# Design review: a minibinder for a DUF3127 protein

The target is a DUF3127 domain-containing protein from Bacteroidales.

Target sequence: MEVRGKIIVVQPIQTGEGKNGTWKKQEYVIEYDRNAQYPRKMMFNLWGDRIDQFNIQEGQDLKISFDIDCREYNGRWYNDIRAWRVEPDNESGGMQPIDQPLPPPEIPPSDPADDLPF

Starting binder: SEARLERVFELTSDNANPMLAAYEAREAAGEDTRAPEYPAMFTVMSMALNPQDAIENIPEDYIRDRLSEFLDFLEEEPEQFAELIAAVRDFLAQ

Computed backbone of the complex, before any changes:
């Protein structure tokens, strides 16, 4: 399963301690369907070295591949959404692919192939 | 007992990084990570982040079911996780 959107929240890292060192979890919120009248939000997480490898930052336009599981606690069911792949989102965010303030204005392409020599 | 469960979470914390490495290796090898032992592993790790909260607030029957599934994850590397396997089995035998 996957969504495309902008990272709007990066939560503080949660850490555990053991004899073999620290281990960690981090939670994020992506806002997807941003071109719709009512964009939607999804919270997801990463564990361990994937936090550092994927290095998700607030404001990034990303495609998130994830698994959904659900846990029951005291008669309530809670979603656990874990990402297993993160990629730049070039199809929905083609106007400003980097954090630079201003490239010269360009006409948005109607075909992505016209805009990808980089 | 509570002491046995505390030991399970302590050993879970000790093994968290090796377990994450094992999970990633199995995923890369094409194992079906939708199988119940994989969500159970992450549930048990979540409890081990706050073990006292888990012991006080999560129903023991739920914990037992997750630990039973978690054994299937651990037993794929029985030598690597031997001490944790023993602690889980000891708790479940109660």

All structures and binding changes described here are computed predictions, not measurements.

## Candidate 1

The starting binder, the first template, receives p.Leu20Asn, p.Leu49Phe, p.Asn57Val and p.Tyr62Met. Both leucines rest on target Trp47, with Leu49 also meeting target Trp23 and Lys25. Asn57 grazes target Tyr73 and Asn74, and Tyr62 contacts target Glu72.

In this binder, the mutations are predicted to reduce binding sharply. No reliable pose emerges. A polar group at 20 or a ring at 49 may spoil the fit against the target tryptophans.

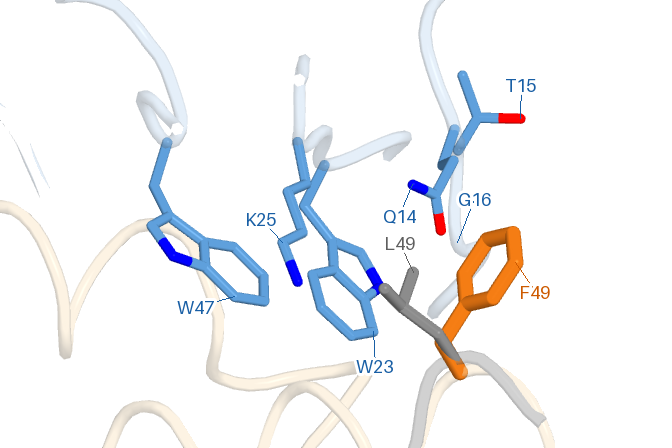
Binder p.Leu49Phe, overlaid on the template's pose, with the old side chain gray, the new orange, and target residues including Trp23, Lys25 and Trp47 blue. Dashes in these pictures mark polar contacts in a single prediction; the text follows the consensus of the predictions, so the two can differ.

## Candidate 2

In helix 1, p.Asp14Ile replaces an aspartate that lies against target Lys19 and hydrogen-bonds to its backbone, while its own backbone bonds to target Asn20.

What this produces is much weaker predicted binding. The pose is uncertain, but isoleucine's side chain cannot hydrogen-bond, which probably loosens the hold on this target loop.

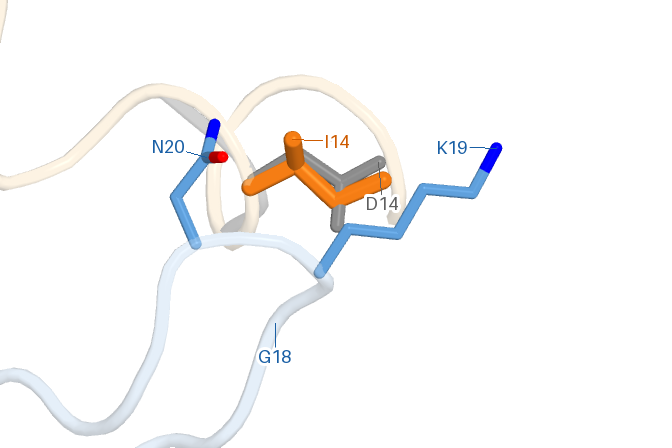
Binder p.Asp14Ile, overlaid on the template's pose near target Lys19 and Asn20.

## Candidate 3

Here p.Glu24Lys accompanies p.Ala48Ser. Glu24 forms a salt bridge with target Arg50, and Ala48 sits against target Trp23.

Predicted affinity declines steeply from the template's, with no dependable pose. Lysine may repel the arginine, and serine may suit the aromatic surface poorly.

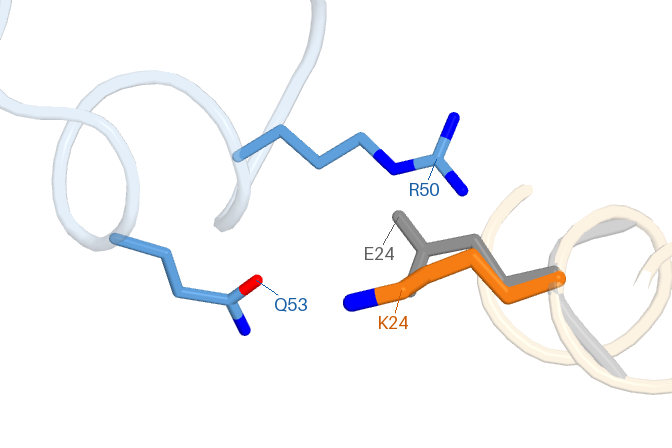
Binder p.Glu24Lys, overlaid on the template's pose near target Arg50 and Gln53.

## Candidate 4

The mutations are p.Phe42Tyr, p.Met45Gln, p.Ile58Met and p.Tyr62Phe. In helix 2, Phe42 meets target Trp47 and Arg82, and Met45 spans target Trp23 and Trp47. Ile58 and Tyr62 touch target Tyr73 and Glu72, respectively.

The variant is predicted to engage the target far less strongly than the template. The pose moves, Met58 meets target Pro117, and Phe62 only skims Glu72. Tyr42 and Gln45 keep their partners, though burying their polar groups may be costly.

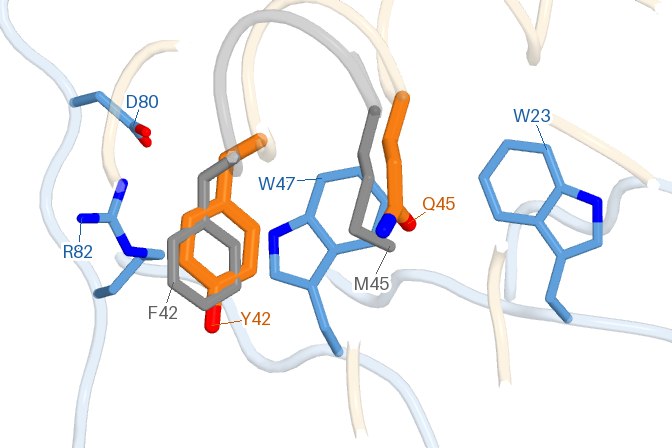
Binder p.Phe42Tyr and p.Met45Gln with target Trp23, Trp47, Asp80 and Arg82.

## Candidate 5

In helix 1, p.Glu27Arg reverses the charge of a residue paired with target Arg50.

The takeaway is that predicted binding improves. The binder repositions, and Arg27 forms a salt bridge with target Asp67 while lying against target Trp84. An acid beside an aromatic ring probably suits a long cation. This candidate becomes the template.

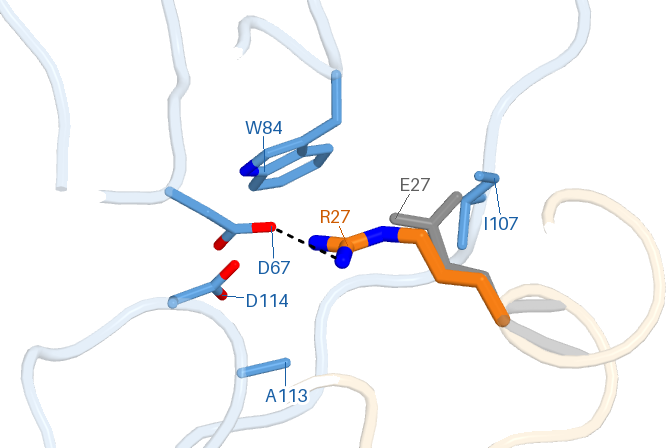
Binder p.Glu27Arg near target Asp67 and Trp84, with the old binder overlaid on the new pose.

## Candidate 6

This candidate pairs p.Asp14Glu with p.Ser46Ala. Asp14 hydrogen-bonds to target Lys19 and Asn20, while Ser46 brushes target Lys25 and Trp47.

In this binder, the pair greatly reduces predicted binding. Glu14 gains a salt bridge to Lys19 but loses both hydrogen bonds, and Ala46 brushes only Trp47. Aspartate's shorter reach may matter more than its charge.

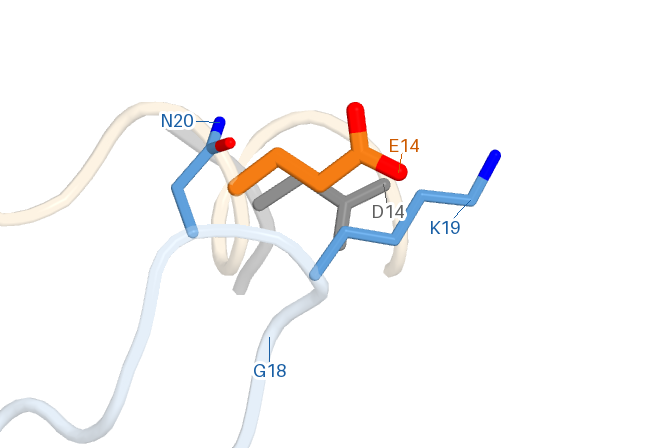
Binder p.Asp14Glu with target Gly18, Lys19 and Asn20.

## Candidate 7

The mutations are p.Ala16Ser, p.Leu20Phe, p.Asn57Glu and p.Glu83Lys. Ala16 and Leu20 contact target Trp23 and Trp47, respectively. Asn57's backbone bonds to target Tyr73, and Glu83 has no stable partner.

What the set produces is far weaker computed binding, without a trustworthy pose. Crowding at the tryptophans is one possible cause.

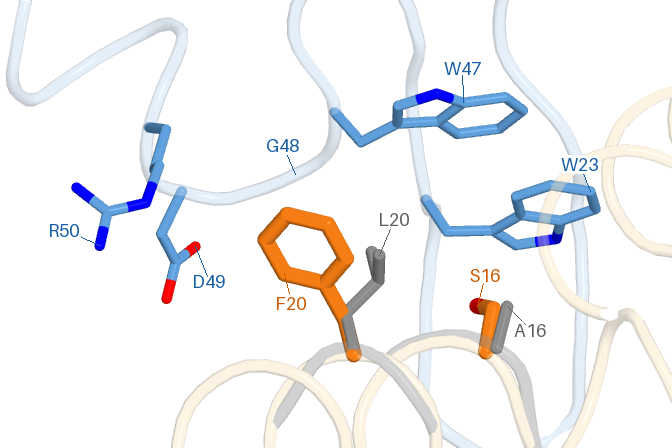
Binder p.Leu20Phe and p.Ala16Ser, overlaid on the template's pose near target Trp23 and Trp47.

## Candidate 8

Alone, p.Ser13Leu enlarges a helix 1 residue lying against target Trp23.

Expected affinity falls far below the template's. The binder cannot be placed reliably, suggesting too little room for leucine despite its hydrophobicity.

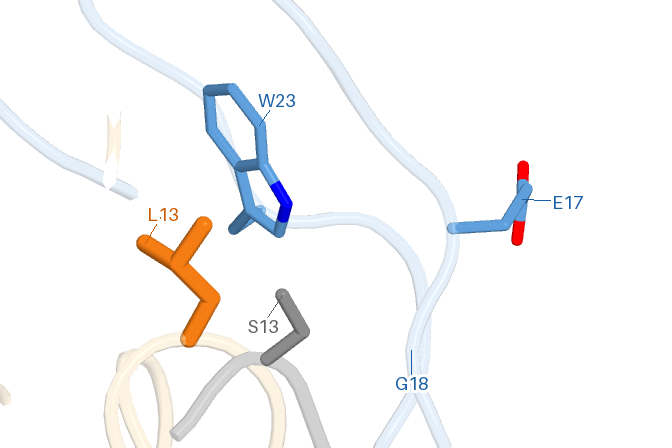
Binder p.Ser13Leu with target Glu17, Gly18 and Trp23.

## Candidate 9

This candidate combines p.Ala28Tyr, p.Arg34Phe, p.Phe42Leu and p.Pro59Leu. Ala28 and Arg34 lack lasting target contacts. Phe42 meets target Trp47 and Arg82, and Pro59 meets target Tyr73.

The variant is modelled to engage far less strongly than the template, and its pose is unresolved. Losing the ring at 42 may contribute, but that mutation is not isolated.

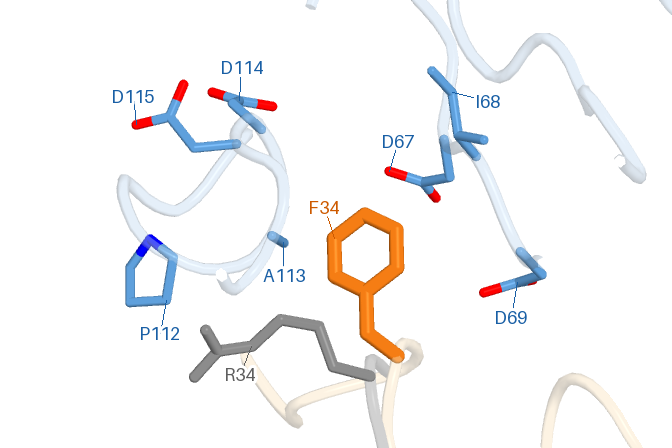
Binder p.Arg34Phe, overlaid on the template's pose near target Asp67, Ile68 and Asp69.

## Candidate 10

Here p.Pro59Leu alters the loop residue against target Tyr73, and p.Glu69Asn replaces a helix 4 acid paired with target Arg71.

The takeaway is that predicted binding holds about steady. In a shifted pose, Leu59 meets target Glu72 and the salt bridge disappears. Binder Asn57 loses its backbone bond to Tyr73, but new hydrogen bonds from binder Asp53 and Asn57 to that tyrosine may compensate. The template stays.

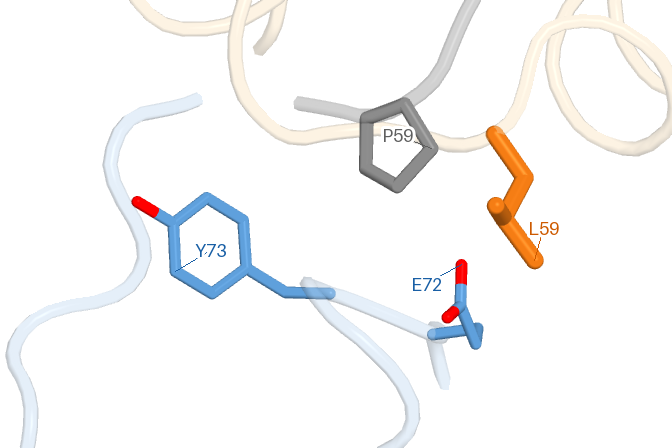
Binder p.Pro59Leu with target Glu72 and Tyr73.

## Candidate 11

The mutations are p.Leu20Ile, p.Glu24Asp, p.Pro59Phe and p.Tyr62Trp. Leu20 touches target Trp47, Glu24 pairs with target Arg50, and Pro59 and Tyr62 rest on target Tyr73.

Predicted affinity improves over the template's. Ile20 and Asp24 keep their partners. Phe59 covers target Tyr73 and Asn74, its backbone bonding to the former. Trp62 contacts target Arg71 and Tyr73 and hydrogen-bonds to target Glu72's backbone. The larger rings plausibly help, though no mutation can be credited alone. All four enter the template.

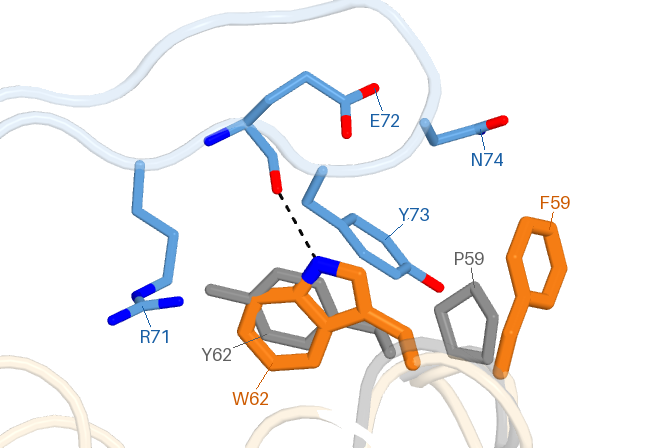
Binder p.Tyr62Trp and p.Pro59Phe with target Arg71 through Asn74.

## Candidate 12

This candidate carries p.Asp14Glu, p.Phe42Asp, p.Ala48Val and p.Glu69Gln. On the target, the old residues contact the Lys19 loop, Trp47 and Arg82, Trp23, and Arg71, respectively.

The variant is expected to engage much less strongly than the template. Asp42 pairs with target Arg82 but leaves Trp47 and sits near target Asp80, probably a poor trade. Glu14 bonds to Lys19 only through its backbone, Val48 keeps Trp23, and Gln69 loses the salt bridge. The shifted binder also sheds several contacts with target Tyr73.

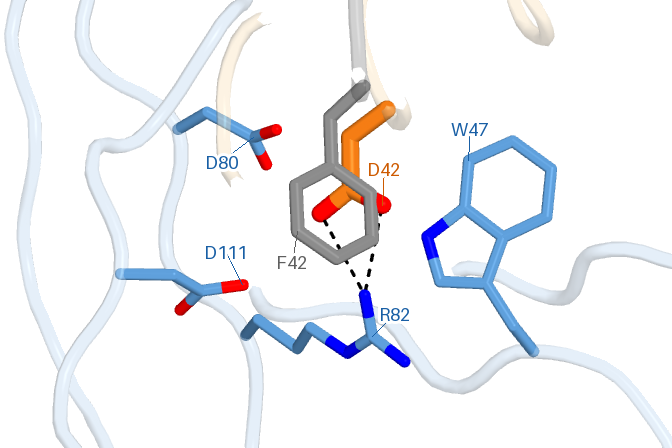
Binder p.Phe42Asp with target Trp47, Asp80 and Arg82.

## Candidate 13

Here p.Thr12Val joins p.Met45Leu. Thr12 has no persistent target contact, while Met45 spans target Trp23 and Trp47.

In this binder, the pair boosts predicted binding. Leu45 keeps both tryptophans, Val12 stays unengaged, and binder Asp24 gains packing against target Arg50. The less flexible leucine may fit better, though an indirect effect of Val12 remains possible. Both join the template.

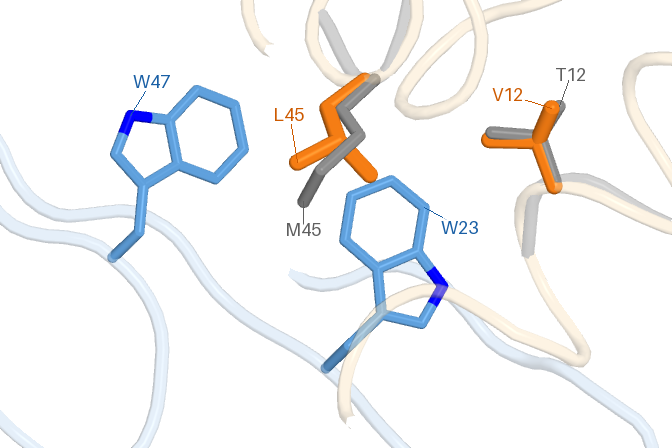
Binder p.Met45Leu and p.Thr12Val with target Trp23 and Trp47.

## Candidate 14

The mutations are p.Ser13His and p.Leu49Val. Ser13 touches and hydrogen-bonds to target Trp23. Leu49 reaches target Gln14, Thr15, Trp23, Lys25 and Trp47.

What they produce is much weaker predicted binding. His13 preserves serine's contacts, but Val49 retains only Trp23, which binder Leu45 and Ala48 no longer pack against. Valine seems too short, and histidine's bulk may also interfere.

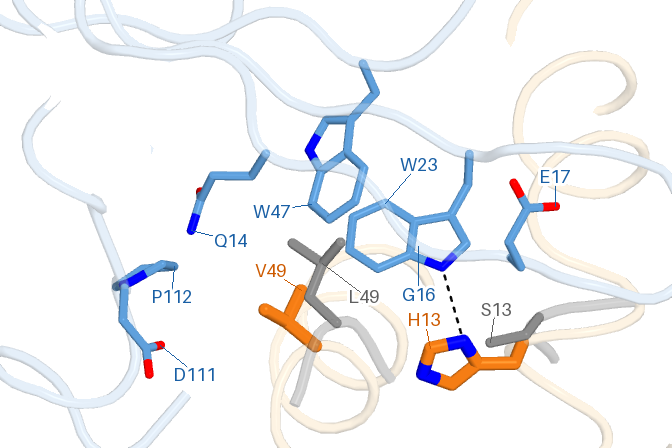
Binder p.Leu49Val and p.Ser13His with target Gln14, Trp23 and Trp47.

## Candidate 15

In helix 1, p.Ala16Leu replaces a methyl group resting on target Trp23.

Computed affinity drops steeply from the template's. No convincing pose remains, probably because leucine overfills the space beside the ring.

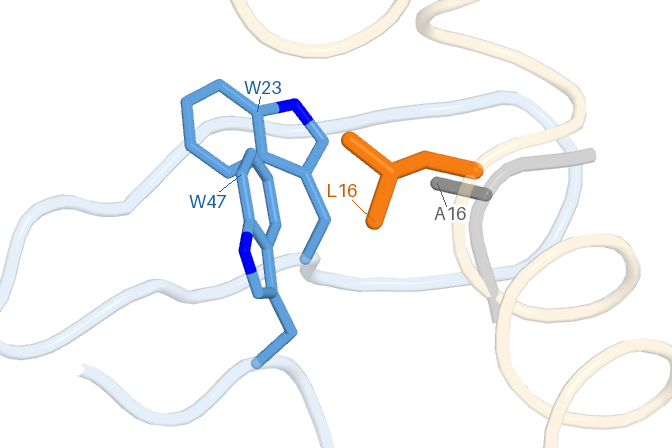
Binder p.Ala16Leu with target Trp23 and Trp47.

## Candidate 16

With p.Arg27Lys, lysine replaces the arginine contacting target Asp67 and Trp84.

The variant is predicted to engage about as strongly as the template. Lys27 keeps both the salt bridge and the packing, suggesting either long cation serves. The template retains arginine.

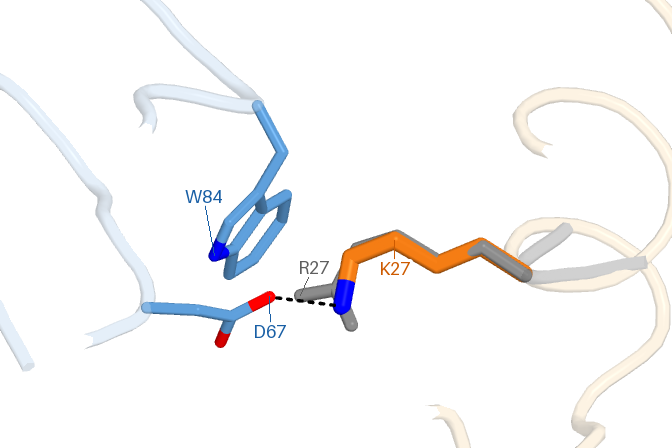
Binder p.Arg27Lys with target Asp67 and Trp84.

## Candidate 17

This candidate combines p.Asp14Glu, p.Leu45Lys, p.Asn57His and p.Phe59Tyr. Asp14 holds the target's Lys19 loop, Leu45 spans target Trp23 and Trp47, and the backbones of Asn57 and Phe59 bond to target Tyr73.

The takeaway is that predicted binding deteriorates severely. Without a credible pose the cause is uncertain, though buried charge at 45 and the longer acid at 14 are suspects.

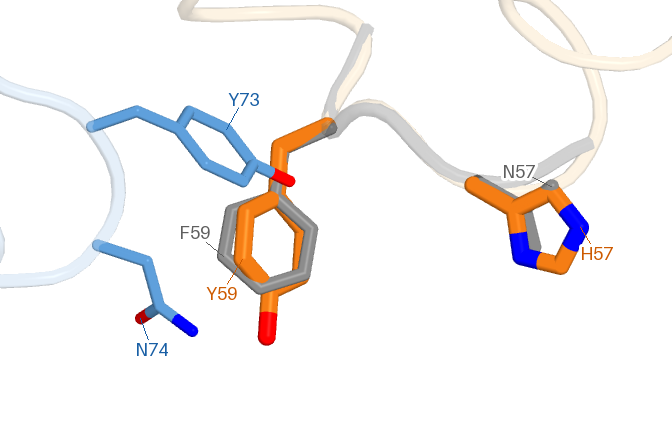
Binder p.Phe59Tyr and p.Asn57His, overlaid on the template's pose near target Tyr73 and Asn74.

## Candidate 18

In helix 2, p.Thr43Tyr replaces a threonine that just reaches target Arg71.

In this binder, the mutation leaves predicted binding essentially unaltered. Tyr43 contacts target Asp69, Arg71 and Asp80, hydrogen-bonding to the first. Binder Trp62 and Arg66 lose their packing on Arg71, perhaps cancelling the gain. The template stays.

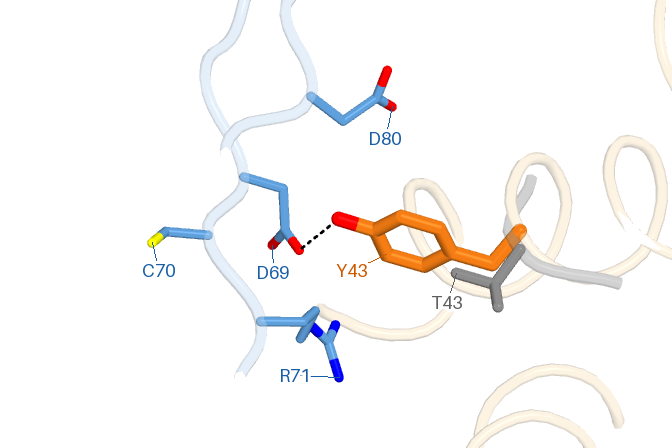
Binder p.Thr43Tyr with target Asp69, Arg71 and Asp80.

## What this target wants

Candidate 13 is the best design, with far better predicted binding than the start. It carries p.Thr12Val, p.Leu20Ile, p.Glu24Asp, p.Glu27Arg, p.Met45Leu, p.Pro59Phe and p.Tyr62Trp.

Final binder: SEARLERVFELVSDNANPMIAAYDARRAAGEDTRAPEYPAMFTVLSMALNPQDAIENIFEDWIRDRLSEFLDFLEEEPEQFAELIAAVRDFLAQ

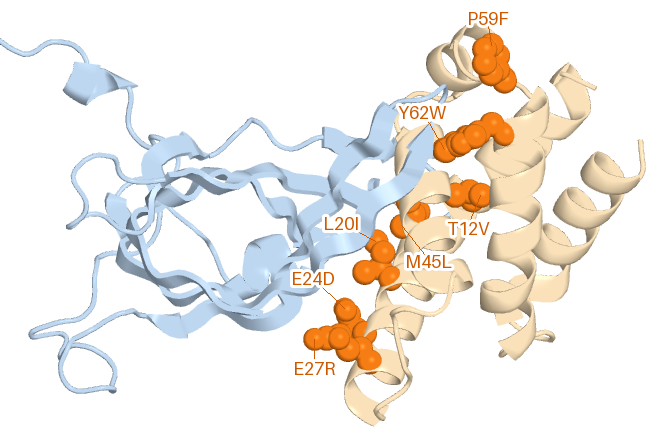
The final complex, with the target pale blue, the binder pale orange and side chains that differ from the start as orange spheres.

The predictions favor a close, mostly nonpolar fit around target Trp23 and Trp47: small residues at binder positions 13, 16 and 48, aliphatic ones at 20, 45 and 49, and phenylalanine at 42. Around that core, they favor aspartate at 14 for the backbone of target Lys19, an acid at 24 for target Arg50, and arginine or lysine at 27 for target Asp67 and Trp84. Binder Phe59 and Trp62 cover target Arg71 through Asn74.

The clearest things to avoid, each predicted from a single mutation, are leucine at binder position 13 or 16 and isoleucine at 14. Combined mutations argue more tentatively against glutamate at 14, lysine at 24, polar or charged residues at 42 and 45, and resizing Leu49.